The binder, a nanobody, covers a mostly helical surface of ribosomal protein uL22 from a Chloroflexota bacterium, along with an adjoining loop. The surface mixes hydrophobic side chains, charged groups and exposed backbone. Structures and outcomes alike are computed, so every statement about binding is a prediction from a modeled interface, not a measurement.

Target: MATVAESHLVKASAIRVPGSAHKKRLIANLVRGKKANDAMVTLKFMPQAAAKDVAKVVATAIANAENNFGMNGDDLFIKSIMINDAPALKRRRFASRGRSVLRLKRYSHIHVVVTEQEGKVA

Starting binder: QVQLVESGGGLVQAGGSLRLSCAASGFTVYDHGMYWYRQAPGKEREWVAAIARGGGNTRYADSVKGRFTISRDNAKNTVYLQMNSLKPEDTAVYYCNVKVRESWFDITHYWGQGTQVTVSA

Numbering is sequential along each chain and follows no antibody scheme. All edits are to the binder. Each design is made from and compared with the template, the best design so far, which is initially the starting binder.

## Design 1: positions 52 and 59

Leucine in place of Ala52 and tyrosine in place of Arg59, both in CDR2, are predicted to weaken binding greatly. In the template, Ala52 rests on target Asn68 and Phe69, while Arg59 touches target Gly70 and forms a salt bridge with Glu116. No reliable pose emerges, so the new contacts are unknown.

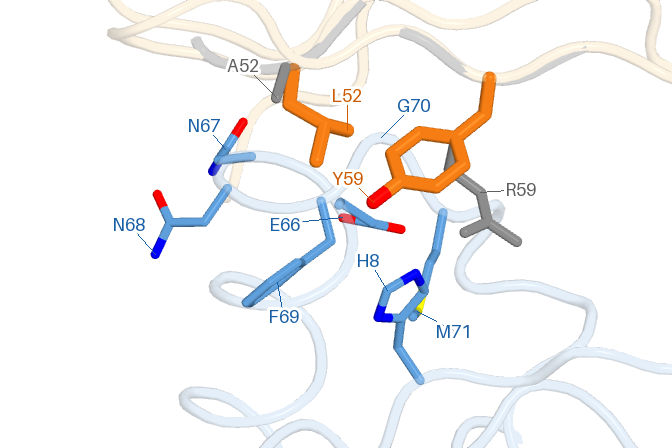
Leu52 and Tyr59, laid onto the template's pose near target Asn68, Phe69 and Gly70, with old side chains gray, new ones orange and target residues blue. Here and below, any dashes link polar atoms that lie close in one sampled model; only those that persist from model to model count as bonds in the text.

## Design 2: positions 33 and 35

With glutamate in place of Gly33 and leucine in place of Tyr35, both in CDR1, computed binding goes down. The template's Gly33 backbone hydrogen-bonds to target Asn67, and Tyr35 to the backbone of target Glu66 and Met71. The new pose is uncertain, but leucine lacks tyrosine's hydroxyl, and glutamate may repel Glu66.

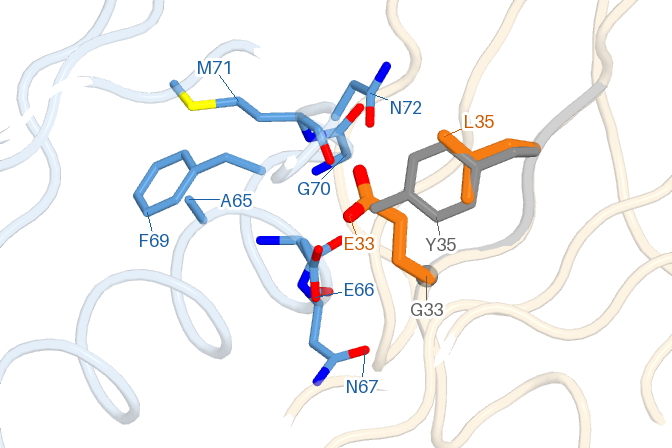
Glu33 and Leu35, laid onto the template's pose near target Glu66, Asn67 and Met71.

## Design 3: positions 33 and 50

Histidine in place of both Gly33 and Ala50 is expected to reduce affinity. The original small residues meet target Asn67 and Gly70, respectively. Two rings may crowd this close approach, although the model settles on no clear pose.

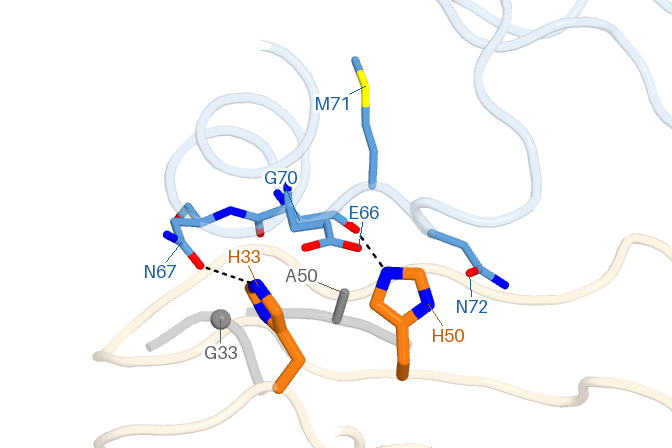
His33 and His50 with target Asn67 and Gly70.

## Design 4: positions 52 and 99

Predicted binding is sharply reduced with leucine in place of Ala52 and isoleucine in place of Lys99. Isoleucine removes a positive CDR3 charge beside target Glu66, and leucine adds bulk where alanine meets Asn68 and Phe69. Either could matter, and the pose is too uncertain to say more.

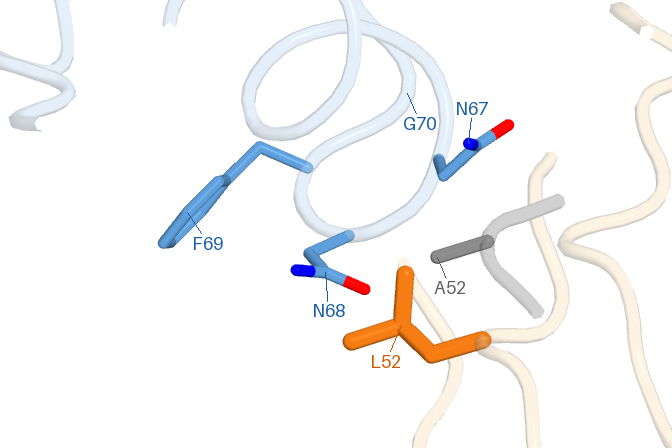
Leu52 with target Asn68 and Phe69.

## Design 5: positions 52 and 59

Glycine in place of Ala52, with phenylalanine in place of Arg59, is predicted to weaken binding. Glycine lacks the methyl group that touches target Asn68 and Phe69, and phenylalanine cannot form the salt bridge to Glu116. Without a dependable pose, these explanations are tentative.

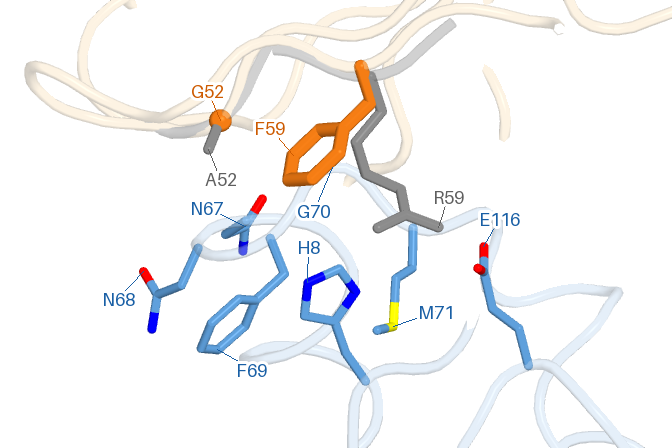
Gly52 and Phe59 with target Asn68, Phe69 and Glu116.

## Design 6: positions 33 and 59

Alanine in place of Gly33 and serine in place of Arg59 are expected to enhance affinity. Ala33 lies against target Glu66, and Ser59 trades the salt bridge for a hydrogen bond to the target's Gly70 backbone. Binder Trp47 and Asn57 gain contact with target Asn72 and Phe69, while Tyr35 loses its bond to Glu66 and Arg101 leaves target Ala59. The small side chains may seat the loop more closely. Both edits enter the template.

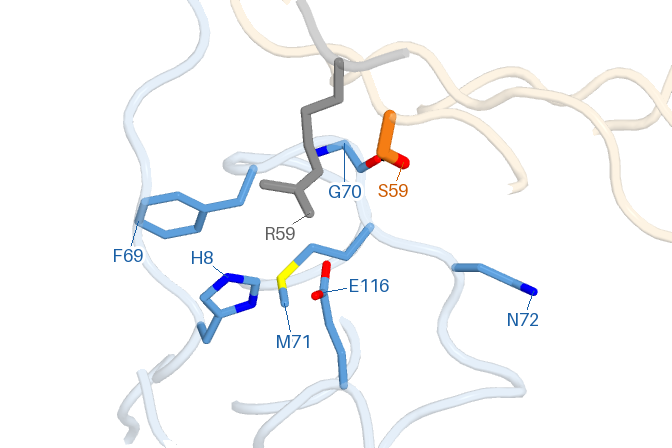
Ser59 in place of Arg59, with target Gly70 and Glu116.

## Design 7: positions 35 and 105

Computed binding goes down with arginine in place of Tyr35 and tryptophan in place of Phe105. Arg35 forms a salt bridge with target Glu66, which Tyr35 only grazes, but Ala33 loses contact there. In CDR3, Phe105 nestles among target Met40, Leu43, Lys44 and Ala55; tryptophan keeps only the last two, suggesting a poorer hydrophobic fit.

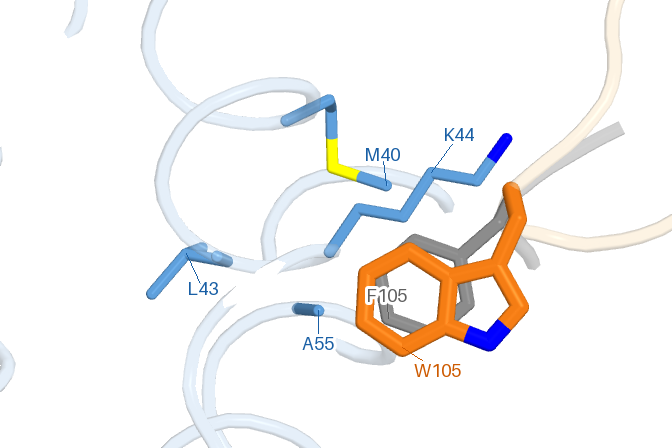
Trp105 with target Met40, Leu43, Lys44 and Ala55.

## Design 8: positions 52 and 53

Isoleucine in place of Ala52 and alanine in place of Arg53 are expected to reduce affinity substantially. The template's Arg53 touches target Asn67 and shares a backbone-to-backbone hydrogen bond with it. A branched side chain at neighboring position 52 could disturb that pairing, but no trustworthy pose is available.

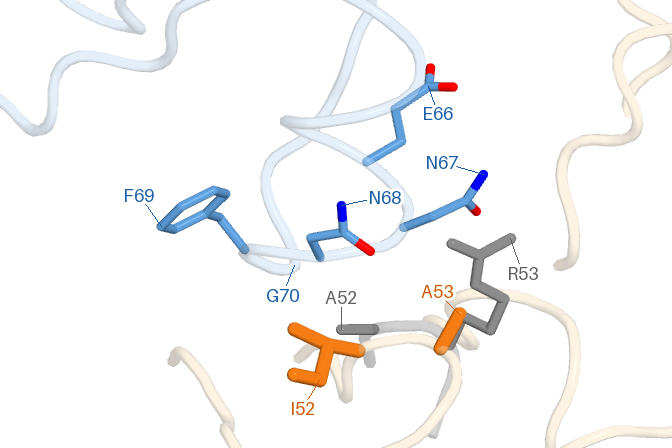
Ile52 and Ala53 with target Asn67, Asn68 and Phe69.

## Design 9: positions 57 and 104

With methionine in place of Asn57 and phenylalanine in place of Trp104, predicted binding is essentially unchanged. Met57 stays against target Phe69 but loses asparagine's hydrogen bond to the Asn68 backbone. Phe104, in CDR3, covers target Lys56 and Ala59 as tryptophan does. The template is kept.

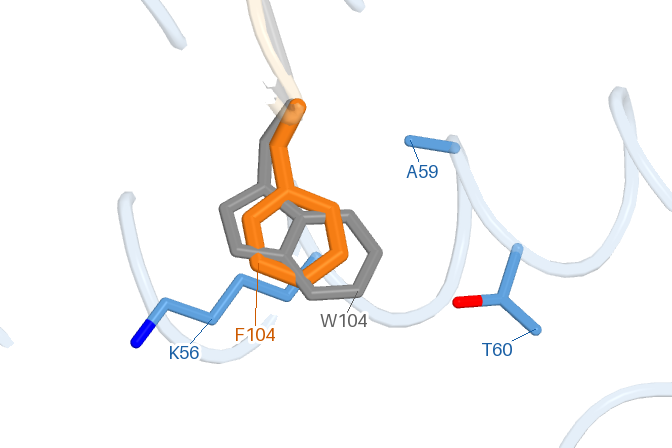
Phe104 with target Lys56 and Ala59.

## Design 10: positions 52 and 53

Leucine in place of Ala52 and glutamine in place of Arg53 are predicted to weaken binding markedly. The template's contacts with target Asn67 through Phe69 give way to an unresolved pose. Leu52 has now fared badly with three different partner edits, which suggests limited room there.

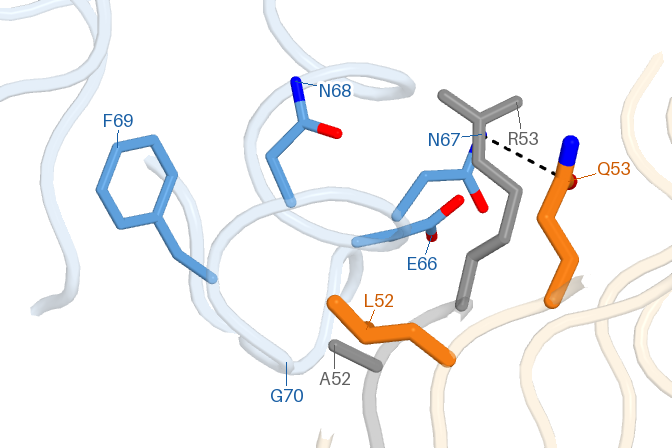
Leu52 and Gln53 with target Asn67, Asn68 and Phe69.

## Design 11: positions 50 and 105

Predicted binding is reduced by leucine in place of Ala50 and tyrosine in place of Phe105. Leu50 presses on target Gly70, which alanine only brushes, and binder Arg101 regains target Ala59. Tyr105, however, loses target Leu43, as tryptophan does, perhaps because its hydroxyl suits the hydrophobic patch poorly.

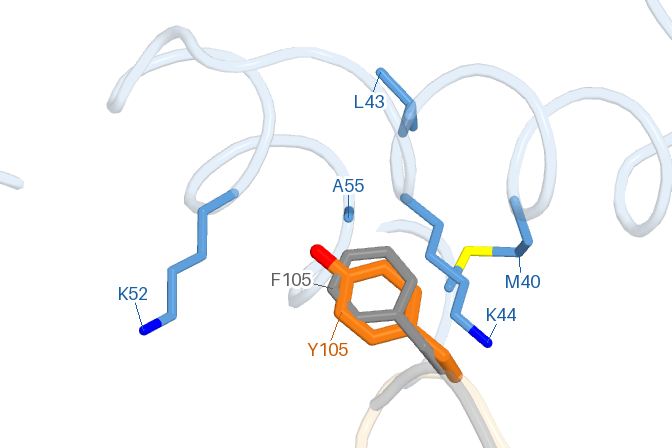
Tyr105 with target Met40, Leu43, Lys44 and Ala55.

## Design 12: positions 33 and 52

With histidine in place of both Ala33 and Ala52, computed binding goes down steeply. The alanines sit against target Glu66, Asn68 and Phe69, where rings may not fit. The model cannot place this design with confidence.

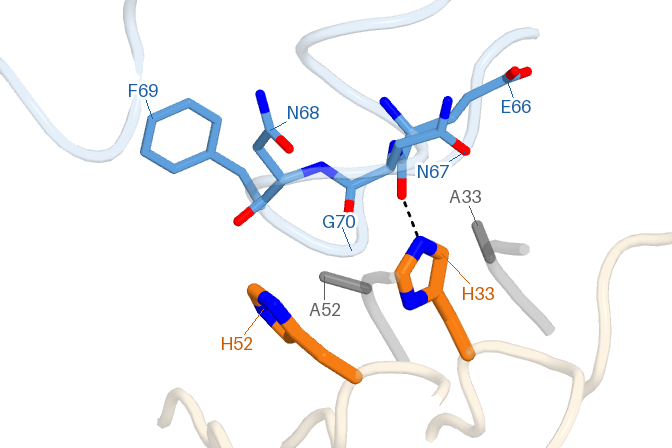
His33 and His52 with target Glu66, Asn68 and Phe69.

## Design 13: positions 99 and 104

Arginine in place of Lys99 and tyrosine in place of Trp104 are predicted to strengthen binding. Lysine forms a salt bridge with target Glu66 alone, whereas arginine's broad guanidinium group also reaches Asp74. Tyr104 retains target Lys56 and Ala59. The added charge pairing is a plausible cause, though not tested alone. Both edits are carried forward.

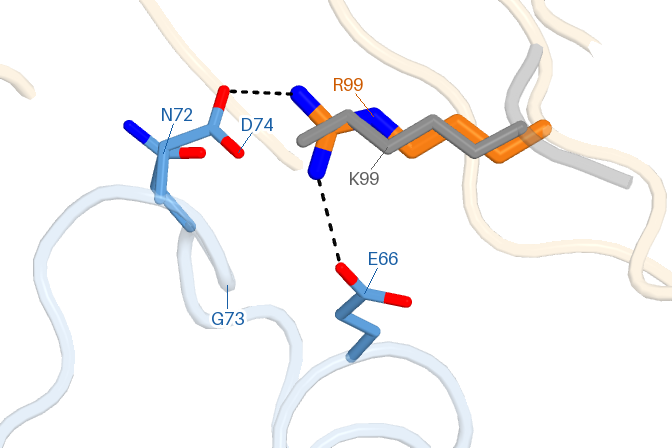
Arg99 with target Glu66 and Asp74.

## Design 14: positions 53 and 104

Predicted binding is greatly improved with alanine in place of Arg53 and threonine in place of Tyr104. Ala53 preserves both the backbone bond and the packing with target Asn67. Thr104 keeps target Lys56 and exchanges Ala59 for Ala55. Elsewhere, binder Arg101 reaches target Ala59, Tyr35 meets Asn72, and the Ala33 backbone bonds to Asn67. Less bulk may allow a closer fit. This design becomes the template, and its Ala53 points to Ile52 as the likelier problem in design 8.

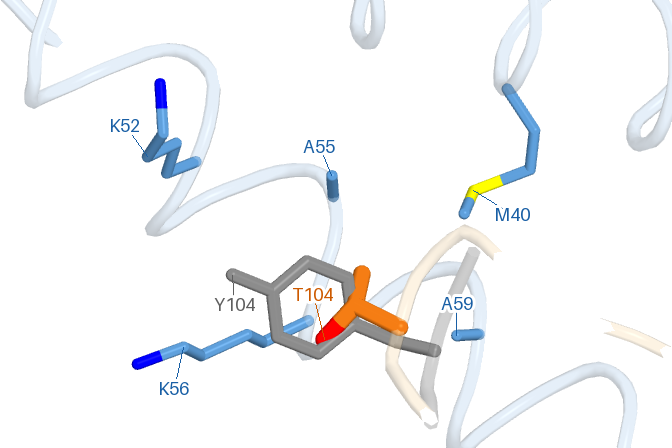
Thr104 with target Ala55, Lys56 and Ala59.

## Design 15: positions 50 and 99

Phenylalanine in place of Ala50 and threonine in place of Arg99 are expected to reduce affinity greatly. Phe50 contacts target Phe69 and Gly70, and the pose shifts. Short, neutral Thr99 loses both salt bridges and a hydrogen bond to target Asn72, while binder Tyr37 loses its bond to Asp74. New CDR1 contacts apparently fail to compensate.

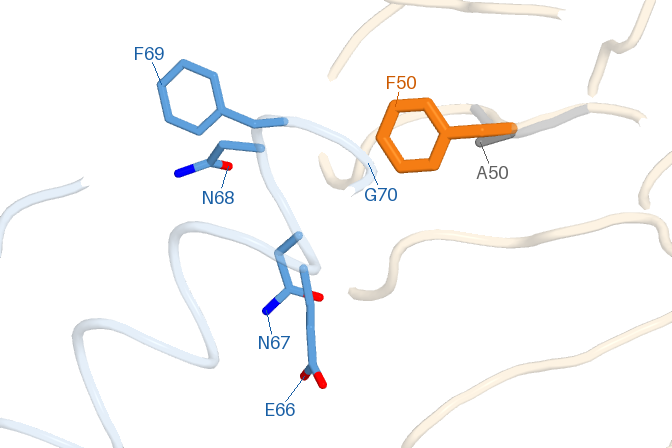
Phe50 with target Phe69 and Gly70, with the template laid onto the new pose.

## Design 16: positions 33 and 52

Computed binding goes down sharply with threonine in place of Ala33 and serine in place of Ala52. Thr33 adds hydrogen bonding to target Glu66 and Asn67, while Ser52 keeps Phe69 but loses Asn68. These contacts hardly explain so large a drop; burying polar groups may be costly.

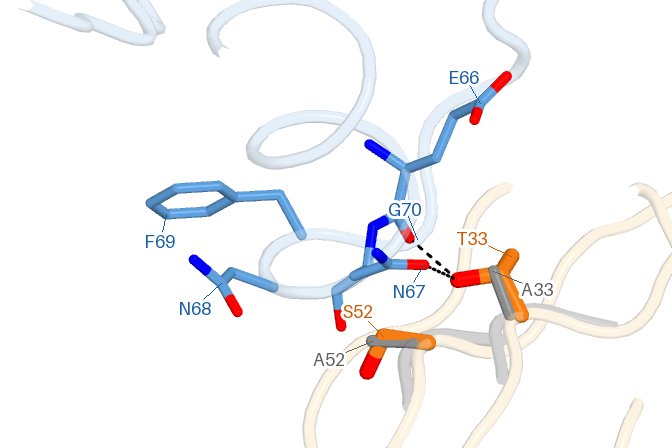
Thr33 and Ser52 with target Glu66 through Phe69.

## Design 17: positions 57 and 104

Isoleucine in place of Asn57 and tyrosine in place of Thr104 are predicted to weaken binding considerably. Ile57 touches target Phe69 but loses the bond to the Asn68 backbone. Tyr104 exchanges target Ala55 for Ala59, which binder Arg101 no longer reaches. Design 9 loses the same hydrogen bond with little net effect, so the returning ring or isoleucine's branching may matter more.

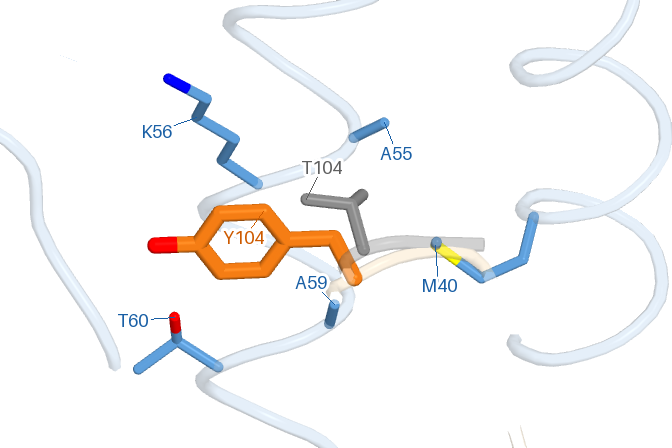
Tyr104 with target Ala55, Lys56 and Ala59.

## What the target favors

Design 14 is the best overall, with a confidently modeled interface and predicted binding far above that of the starting binder. It carries Ala33, Ala53, Ser59, Arg99 and Thr104.

Final binder: QVQLVESGGGLVQAGGSLRLSCAASGFTVYDHAMYWYRQAPGKEREWVAAIAAGGGNTSYADSVKGRFTISRDNAKNTVYLQMNSLKPEDTAVYYCNVRVRESTFDITHYWGQGTQVTVSA

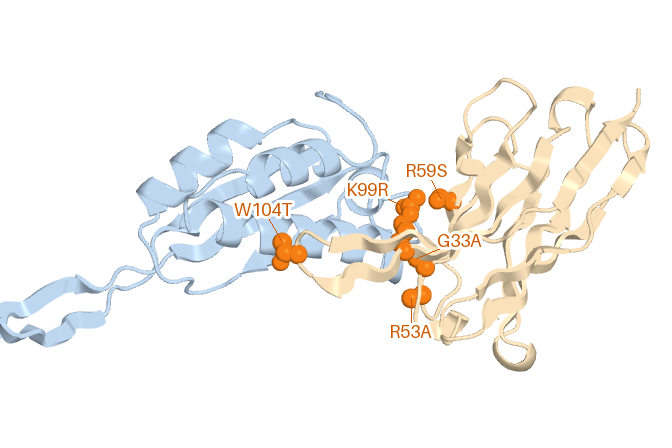
The final complex, with the target pale blue, the binder pale orange and the changed side chains as orange spheres.

Because edits come in pairs, preferences at single positions are inferred. Against target Glu66 through Gly70, the predictions favor small binder residues: alanine at 33, 50, 52 and 53, and serine at 59. Hydrogen bonds involving backbone atoms hold this stretch, supported by binder Tyr35 and Asn57. Target Glu66 and Asp74 appear best served by arginine at 99. On the helices, the predictions favor phenylalanine at 105 against target Met40, Leu43, Lys44 and Ala55, beside a compact threonine at 104 that leaves Arg101 in contact with target Ala59.

They disfavor any tested replacement of Ala52, anything larger than alanine at 33 or 50, a neutral residue at 99, and a larger or more polar ring at 105. An added hydrogen bond or salt bridge does not by itself ensure better predicted binding.